The target is an antibiotic biosynthesis monooxygenase from a bacterium of the family Oxalobacteraceae, and the sequence used here may be only one domain of it. The binder is a 79-residue minibinder, and both chains are numbered sequentially.

Target sequence: MKDLIVVATITAKEGHEVLVREALEKVVPPSRAEAGCLRYDLHIDLGNHASFVMLEAWRDEAALAEHETTPHFLELVKTVGGKADIQVLKLNQVSLG

Starting binder sequence: NLASSFSSAEDERDYRVIKAFLEKLLEDPDPDSDENLDFSVDFMLMRTGSKEKAERILDRIATDENRELVEKILERIRQ

Predicted starting complex, target first:
Amino acid sequence: MKDLIVVATITAKEGHEVLVREALEKVVPPSRAEAGCLRYDLHIDLGNHASFVMLEAWRDEAALAEHETTPHFLELVKTVGGKADIQVLKLNQVSLG
Amino acid sequence: NLASSFSSAEDERDYRVIKAFLEKLLEDPDPDSDENLDFSVDFMLMRTGSKEKAERILDRIATDENRELVEKILERIRQ
């Protein structure tokens, strides 16, 4: 239970598909460069090309909070706010013993 | 009635994130549009998991410069 896993689903509202996709693409390199970032991978839903999934891994909650205060994250939020539906899951892997 | 058990470190992380978000929102030419207010409420509730915690953080963040926006967000949370 070391890594914090994040699954973010972003579905662009009609007319905003390109803007949302480009904003998500733009946020990836600087997010991957953060010291606390272990994974930051953008995916497109094959069943709905307006829907995207970001698969993320962070060292801990503090690393995620730091990410959420960065200029690149805040620019993403400003750009897509109100133009996409966003769902976020914060997850721990289940230990099977 | 219910005892709340939160670490002070978690509360400070939520405060920092929400403060940074509010500062970014104030750069928008229309920070209190319905779209922005709805998004702000959703973001803060997703972040804190609690209307009460979101309200406490907003009260702590409030200044003379952002008071009108903070009050509008608080009003929307309470609906």
């Amino acid at each position: 239970m070391k890594d914090l896993i994040v699954v973010a689903t972003i579905t662009a509202k009609e007319g905003h598909e390109v803007l949302v996709r480009e904003a998500l693409e733009k946020v990836v390199p600087p997010s991957r460069a953060e010291a606390g970032c272990l994974r930051y991978d953008l995916h497109i839903d094959l069943g709905n090309h307006a829907s995207f999934v970001m698969l993320e891994a962070w060292r801990d909650e503090a690393a995620l909070a730091e990410h959420e205060t960065t200029p690149h994250f805040l620019e993403l939020v400003k750009t897509v706010g109100g133009k996409a539906d966003i769902q976020v899951l914060k997850l721990n892997q289940v230990s099977l013993g | 009635n219910l005892a709340s058990s939160f670490s002070s470190a978690e509360d400070e992380r939520d405060y920092r994130v929400i403060k940074a978000f509010l500062e970014k929102l104030l750069e928008d030419p229309d920070p209190d549009s319905d779209e922005n207010l709805d998004f702000s409420v959703d973001f803060m509730l997703m972040r804190t998991g609690s209307k009460e915690k979101a309200e406490r953080i907003l009260d702590r963040i409030a200044t003379d410069e952002n008071r009108e926006l903070v009050e509008k967000i608080l009003e929307r949370i309470r609906q």

The site on the target combines a helical face, a neighboring loop and the edge of some strands. The helical part offers small and greasy residues (Ala62, Ala65, Leu74, Val77) interspersed with acids (Glu61, Glu68, Glu75). Nearby lie the glycines Gly81 and Gly82, then the strand residues Ile86, Val88 and Lys90.

The starting binder met this surface with two helices. On helix 1, Arg13 covered target Glu61, Ala62 and Ala65, Val17 lay against Ala65 and Glu68, Ala20 touched Thr69, Phe21 sat on Val77, and Lys24 rested on Leu74 while pairing with Glu75. On helix 2, Glu35 met Gly82, Phe39 covered Val77 and Gly81, Met46 met Val88, and Arg47 formed a salt bridge with Glu68, although its charge also lay near that of Lys90. Structures and outcomes here are all computed; nothing has been tested at the bench.

The first variant combined Phe21Asp, Phe39Asn and Arg47Tyr. Once it is considered, binding of the binder to the target is expected to decrease relative to the parent sequence, which stayed as it was. Both phenylalanines had covered target Val77, and Arg47 had paired with Glu68. The model could not settle on a pose for the variant, so its new contacts are unknown. A likely reason for the drop is that polar side chains replaced greasy ones beside a valine, though the three edits cannot be separated.

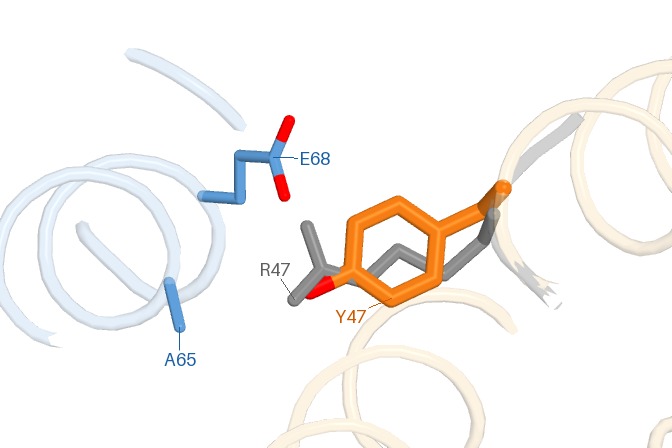
Arg47Tyr laid onto the earlier design's pose, with the old side chain in gray, the new one in orange and target residues Ala65 and Glu68 in blue. Here and below, any dashes link polar atoms that lie close in one sampled model; the text counts only contacts that most of the models share.

Next came Arg16Gln, Val17Leu and Phe21Trp together. For this variant, the model expects binding to fall, and the parent sequence was kept. Arg16 had only grazed target Glu66 and Thr69, whereas Val17 lay against Ala65 and Glu68 and Phe21 against Val77. No reliable placement emerged for the replacements. Leucine and tryptophan are still greasy but larger, so crowding against the target helix is one possible cause.

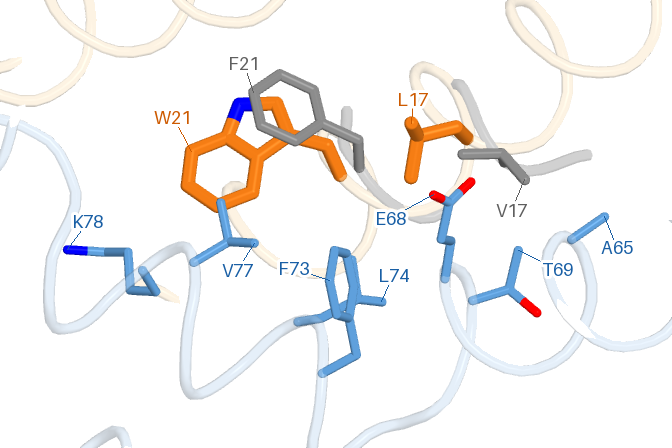
Val17Leu and Phe21Trp in close-up, with target residues including Ala65, Glu68, Leu74 and Val77.

A single edit followed, Arg13Val. The Arg13Val variant should bind the target less tightly than the parent sequence, so Arg13 stayed. That arginine had spread over target Glu61, Ala62 and Ala65. Valine is shorter and uncharged, and so has nothing to offer the acid at Glu61, which probably accounts for the loss. Where valine would sit is uncertain, as the predicted complex was not dependable.

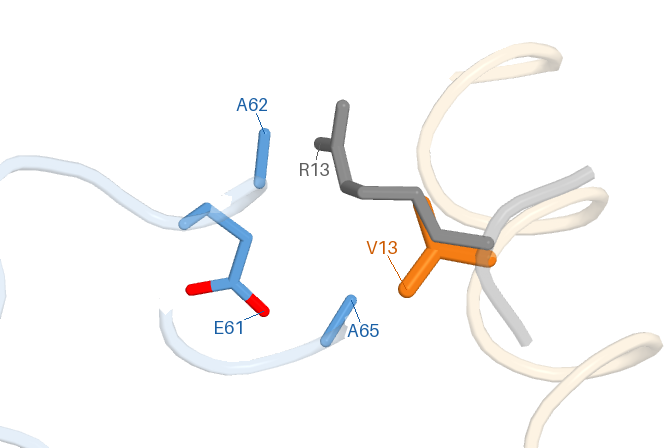
Arg13Val beside target residues Glu61, Ala62 and Ala65.

Another single edit moved to the start of helix 2: Glu35Trp. With Glu35Trp, predicted binding comes out weaker than for the parent sequence, and the edit was dropped. Glu35 had rested against target Gly82, in the loop. Tryptophan is far bulkier and carries no charge, and its size may be hard to fit there. The model gave no trustworthy view of the new side chain's contacts.

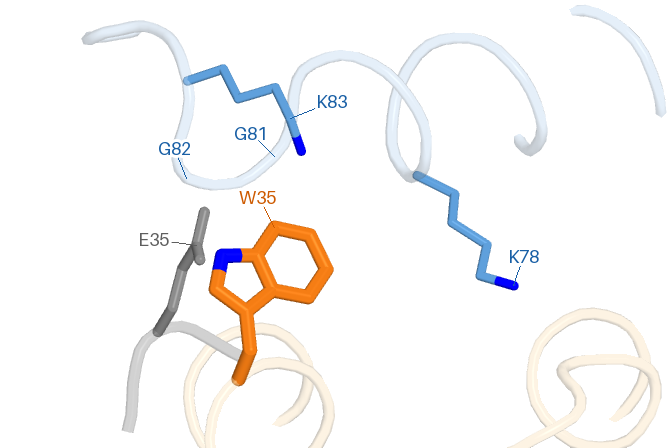
Glu35Trp near target residues Lys78, Gly81, Gly82 and Lys83.

Arg13Lys, Arg16Tyr and Arg47Asp were then made together. Binding of the target by this binder after the three edits deteriorated in the prediction, and none was carried forward. In the parent sequence, Arg13 covered Glu61, Ala62 and Ala65, Arg16 made slight contact with Glu66 and Thr69, and Arg47 paired with Glu68. Aspartate at position 47 would place a negative charge where a positive one had met a target acid, a plausible source of repulsion. The pose was too uncertain to show more, and the edits' shares cannot be divided.

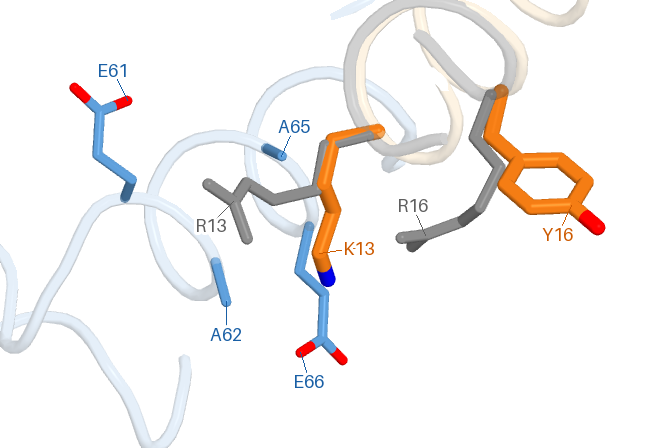
Arg13Lys and Arg16Tyr laid onto the earlier design's pose, near target residues Glu61, Ala62, Ala65 and Glu66.

One of those edits was also tried by itself, Arg13Lys. Once the Arg13Lys variant is considered, binding is expected to decrease relative to the parent sequence, which again went unchanged. This is an informative swap because lysine keeps the positive charge. What it lacks is arginine's broad, flat head group, so charge alone is probably not enough beside Glu61, Ala62 and Ala65. The model did not commit to a position for the lysine.

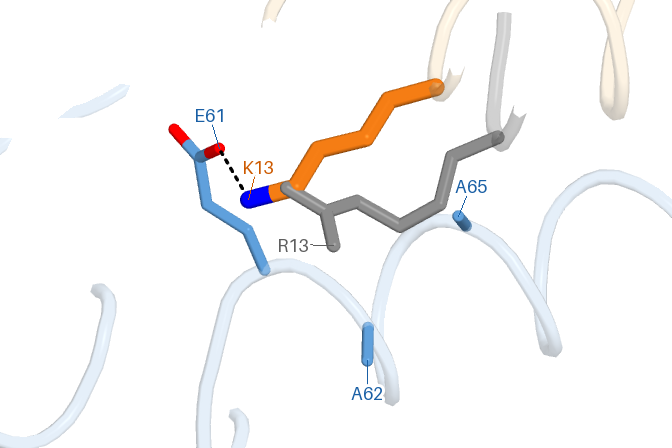
Arg13Lys beside target residues Glu61, Ala62 and Ala65.

Glu27Gly changed a residue near the end of helix 1 that had no lasting contact with the target. For Glu27Gly, the model expects binding to rise, and by a large margin, so the edit was carried forward into the parent sequence. Glycine at 27 made no steady contact either. The interface therefore does not explain the gain. Glycine is small and flexible, and it may let the end of the helix settle differently, but that is only a guess.

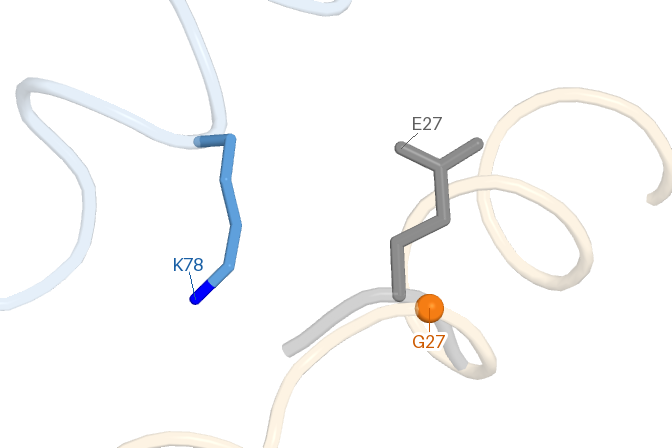
Glu27Gly, with target residue Lys78 nearby.

With glycine at 27 in place, the next variant carried Asp28Ile, Ile61Leu and Ala62Ile. It should bind the target much less tightly than the parent sequence, which was retained. Asp28, in the loop after helix 1, had brushed target Lys78. The binder's Ile61 and Ala62 had no steady target contact. Isoleucine at 28 would put greasy bulk beside a charged lysine, a poor match, but the other two edits may matter as much. No dependable pose was available to help choose between them.

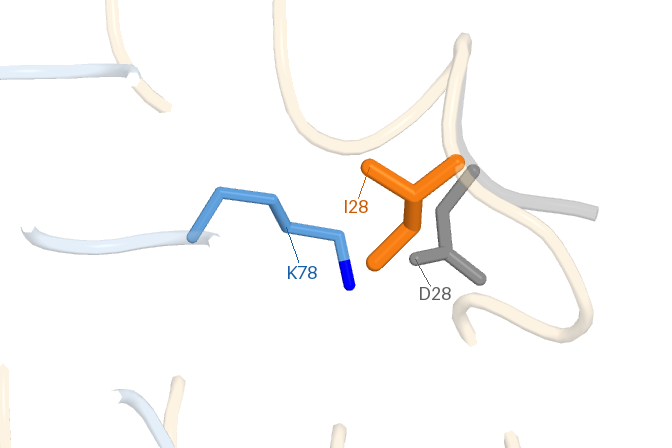
Asp28Ile laid onto the earlier design's pose, near target residue Lys78.

Met46Ala altered helix 2 where it meets a target strand. With Met46Ala, predicted binding comes out far weaker than for the parent sequence, so methionine stayed for the time being. Met46 had lain against target Val88. Alanine is also nonpolar but much smaller, and the lost surface over that valine may have been costly in this background. The variant's own contacts could not be read with confidence.

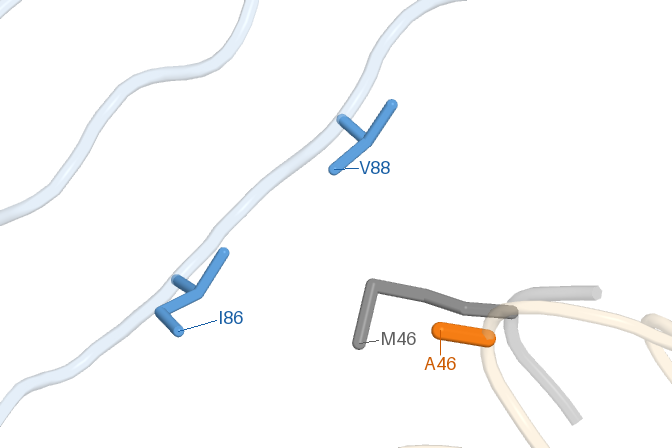
Met46Ala near target residues Ile86 and Val88.

Arg13Glu and Arg47Lys were paired in the following variant. Predicted binding of the target after these edits deteriorated sharply, and both were set aside. Arg13 had rested on Glu61, Ala62 and Ala65, while Arg47 had paired with Glu68. Glutamate at 13 would bring a negative charge up to the target's own Glu61, and repulsion there is a reasonable suspect. Lysine at 47 keeps its charge, but its separate effect is unknown, and the model offered no clear pose.

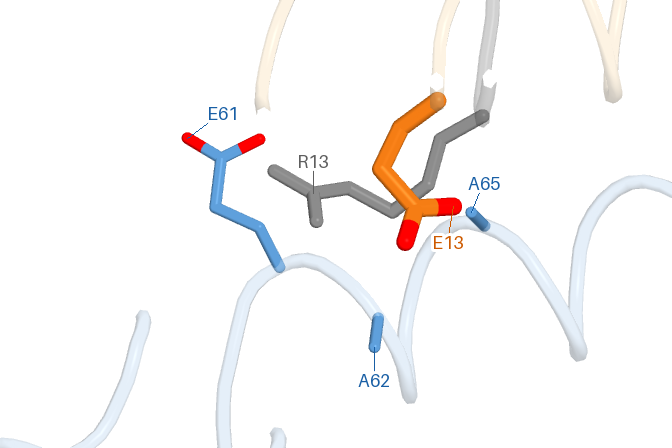
Arg13Glu beside target residues Glu61, Ala62 and Ala65.

Pro29Asp fell in the loop between the first two helices, away from the target. Once the Pro29Asp variant is considered, binding is expected to decrease greatly relative to the parent sequence, and proline was kept. Neither proline nor aspartate had a steady target contact. The one recorded change was at Glu35, which no longer rested on Gly82. That seems too little to explain so large a drop. Aspartate lacks proline's rigidity, so a looser loop is possible, but the contacts do not show it.

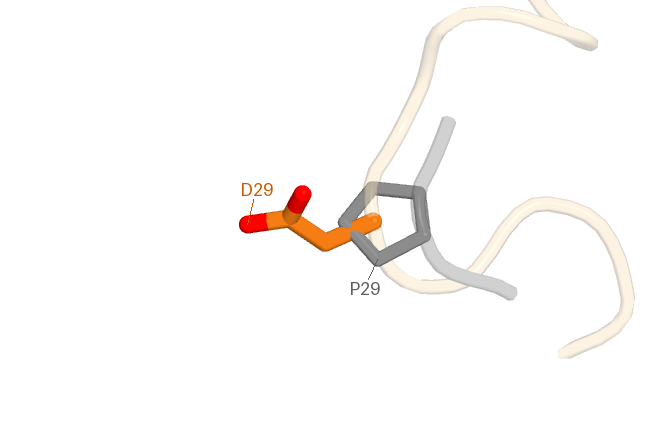
Pro29Asp in the binder's loop, with no target residue close enough to be drawn.

Ala3Val, Lys24Ala and Met46Asn formed the next combination. For this variant, the model expects binding to fall a long way, and the parent sequence did not change. Ala3 had no steady target contact, but Lys24 lay against Leu74 and Lys78 and paired with Glu75, and Met46 covered Val88. Asparagine is polar, an unpromising partner for a valine. The replacements had no settled positions, and the combination does not show which edit did the damage.

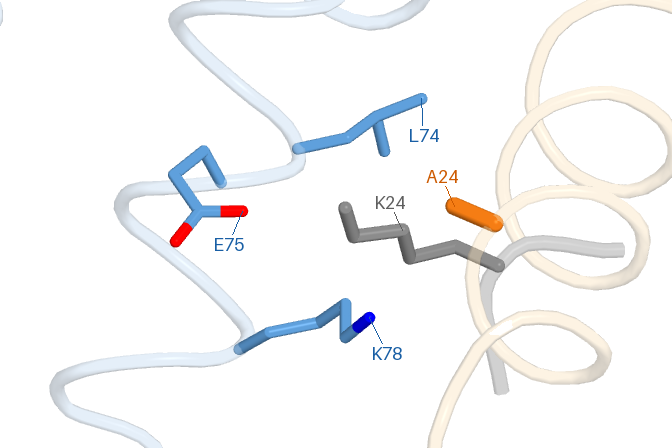
Lys24Ala near target residues Leu74, Glu75 and Lys78.

Ala20Met and Phe39Lys came next, one on each interface helix. The variant should bind the target far less tightly than the parent sequence, so neither edit was kept. Ala20 had touched Thr69, and Phe39 had covered Val77 and Gly81. Lysine would place a charge where an aromatic ring had met a valine, which likely hurts. Methionine's larger size at 20 could also contribute, and the uncertain pose leaves the question open.

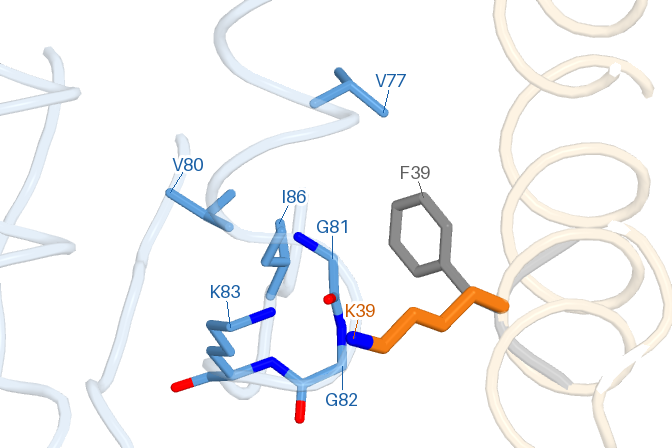
Phe39Lys laid onto the earlier design's pose, with target residues including Val77, Val80, Gly81 and Ile86.

Lys24Ala was then examined alone. With Lys24Ala, predicted binding comes out far weaker than for the parent sequence, which kept its lysine. Lys24 had paired with Glu75 as well as resting on Leu74 and Lys78. Alanine cannot form that salt bridge, and in this background its loss was probably expensive. How the shortened side chain would meet the target was not resolved.

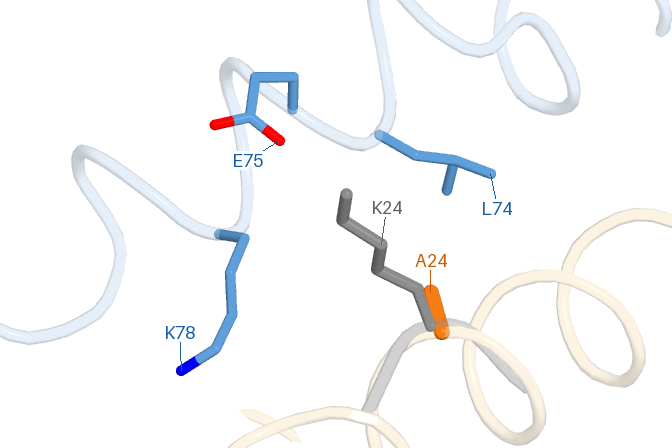
Lys24Ala laid onto the earlier design's pose, near target residues Leu74, Glu75 and Lys78.

Arg13Trp and Phe21Arg were made together on helix 1. Predicted binding of the target after these edits deteriorated badly, and the parent sequence stood. Arg13 had covered Glu61, Ala62 and Ala65, and Phe21 had sat on Val77. The pair swapped the character of the two sites: an uncharged ring now faced the acid, and a charge faced the valine. That mismatch is the likeliest reason, though the model had no firm pose to confirm it.

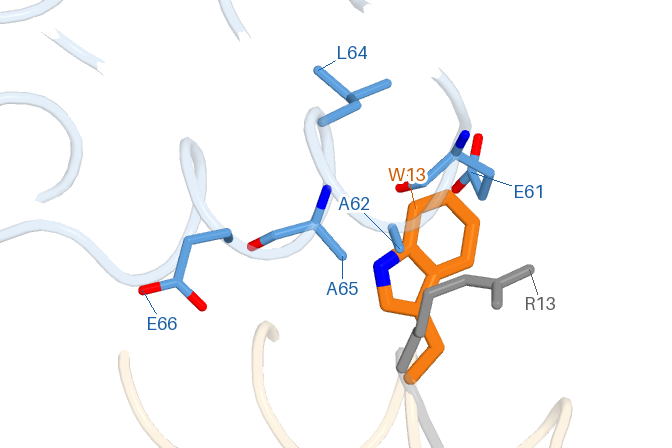
Arg13Trp laid onto the earlier design's pose, with target residues including Glu61, Ala62, Ala65 and Glu66.

Lys24Ala, Glu35Asp and Met46Ala were combined in the next variant. Once it is considered, binding is expected to increase greatly relative to the parent sequence, so all three edits were carried forward. Ala24 still touched Leu74 and Lys78, without the salt bridge to Glu75, and Ala46 still met Val88. Asp35 rested on Lys13 and Gly82 and formed a salt bridge with Lys13. Elsewhere, the side chain of Asn36 gained a hydrogen bond to the backbone of Gly82, Asp42 reached Ile86, Ala20 moved from Thr69 to Leu74, and Phe39 left Val77. The new polar links may outweigh the lost one. Two of these edits had looked harmful alone, so the benefit appears to depend on the combination, and Glu35Asp was never isolated.

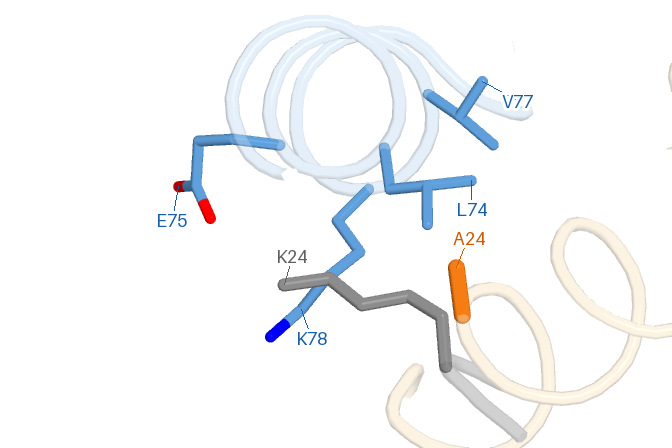
Lys24Ala near target residues Leu74, Glu75, Val77 and Lys78.

On that background, Ala20Pro, Asn36Gly and Asp42Ser were introduced. For this variant, the model expects binding to fall steeply, and all three were discarded. Ala20 had lain against Leu74, Asn36 had bonded to the backbone of Gly82, and Asp42 had touched Ile86 despite sitting near the like charge of Asp85. Glycine has no side chain with which to keep the Gly82 bond, a probable part of the loss. The unsettled pose does not reveal how much each edit contributed.

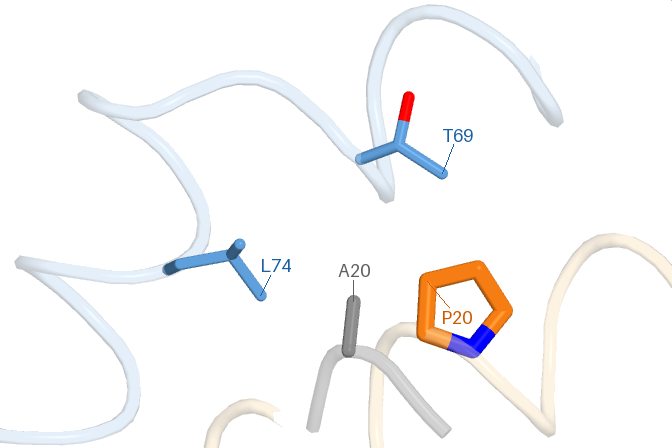
Ala20Pro near target residues Thr69 and Leu74.

Leu25Val and Asp28Gly changed the end of helix 1 and the loop after it. The variant should bind the target more tightly than the parent sequence, and both edits were carried forward. Neither original residue had a steady target contact. Afterwards, Val25 just reached Val77 and Gly28 just reached Lys78. Both new side chains are smaller, which may ease the approach, but such light touches explain little, and the edits were not tested apart.

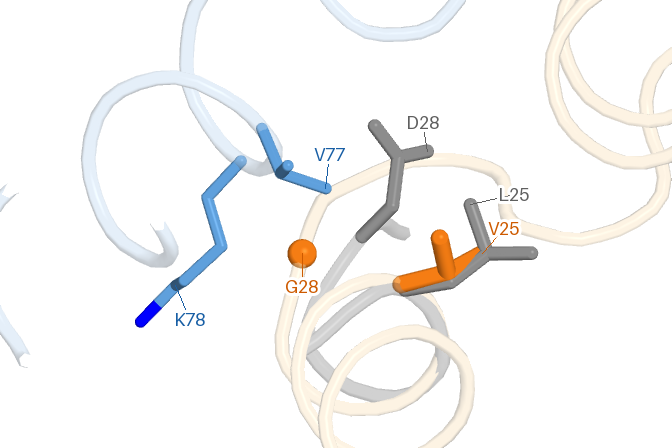
Asp28Gly and Leu25Val near target residues Val77 and Lys78.

Ala20Pro was also made alone. With Ala20Pro, predicted binding comes out weaker than for the parent sequence, and alanine stayed. Pro20 still lay against Leu74, so the local contact survived. The losses were elsewhere: Ala24 left Leu74 and Phe43 left Ile86. Proline fits poorly within a helix, so a disturbed helix 1 is a sensible inference.

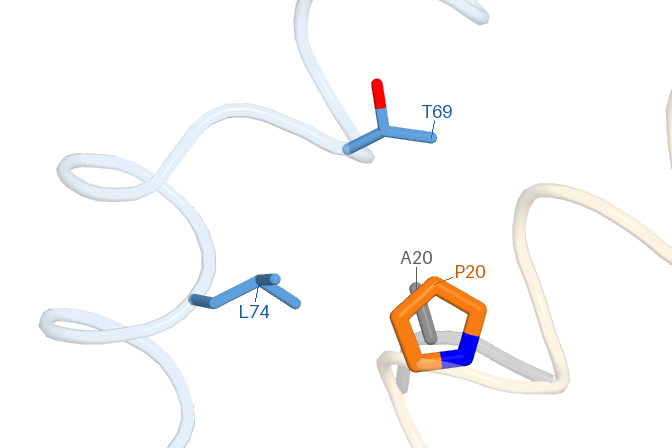
Ala20Pro near target residues Thr69 and Leu74.

The overall best design was therefore the parent sequence carrying Lys24Ala, Leu25Val, Glu27Gly, Asp28Gly, Glu35Asp and Met46Ala, predicted to bind far better than the starting binder.

Best binder sequence: NLASSFSSAEDERDYRVIKAFLEAVLGGPDPDSDDNLDFSVDFMLARTGSKEKAERILDRIATDENRELVEKILERIRQ

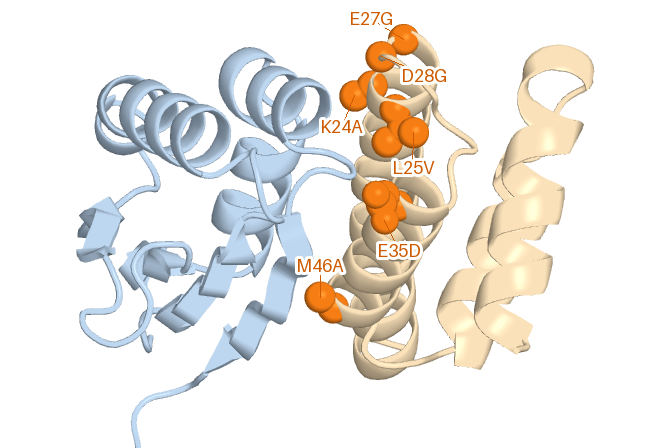
The whole complex, with the target in pale blue, the binder in pale orange and the side chains that differ from the start as orange spheres.

What the predictions favor for this target begins with Arg13 on the binder. Covering Glu61, Ala62 and Ala65 seems to call for arginine's charge and breadth together: valine and lysine each did worse alone, and glutamate and tryptophan appeared only in losing combinations. Arg47 is the second positive anchor, pairing in the best design with Glu61 and Glu68, while its backbone bonds to Lys90. Tyrosine, aspartate and lysine there all came with other edits, so the case for arginine is suggestive.

Between these anchors, the target wants compact, greasy contacts. Val17 meets Ala65 and Glu68, Ala20 and Ala24 meet Leu74, and Phe21 meets Val77. On helix 2, Phe39 covers Val80, Gly81 and Ile86, Phe43 meets Glu68, Phe73 and Ile86, and Ala46 meets Val88. Polar or charged replacements at 21 and 39 are best avoided, though they were only tried in combinations. Proline at 20 is disfavored even alone.

Near the loop, a short acid at 35 can pair with Lys13, and Asn36 can hold the backbone of Gly82; tryptophan at 35 looks too large. Small residues at 25, 27 and 28 accompanied gains that the contacts do not explain. Alanine at 24 and 46 carries the broadest lesson: each was predicted to be harmful alone, yet both belong to the best design, so an edit is best judged in the background where it will be used.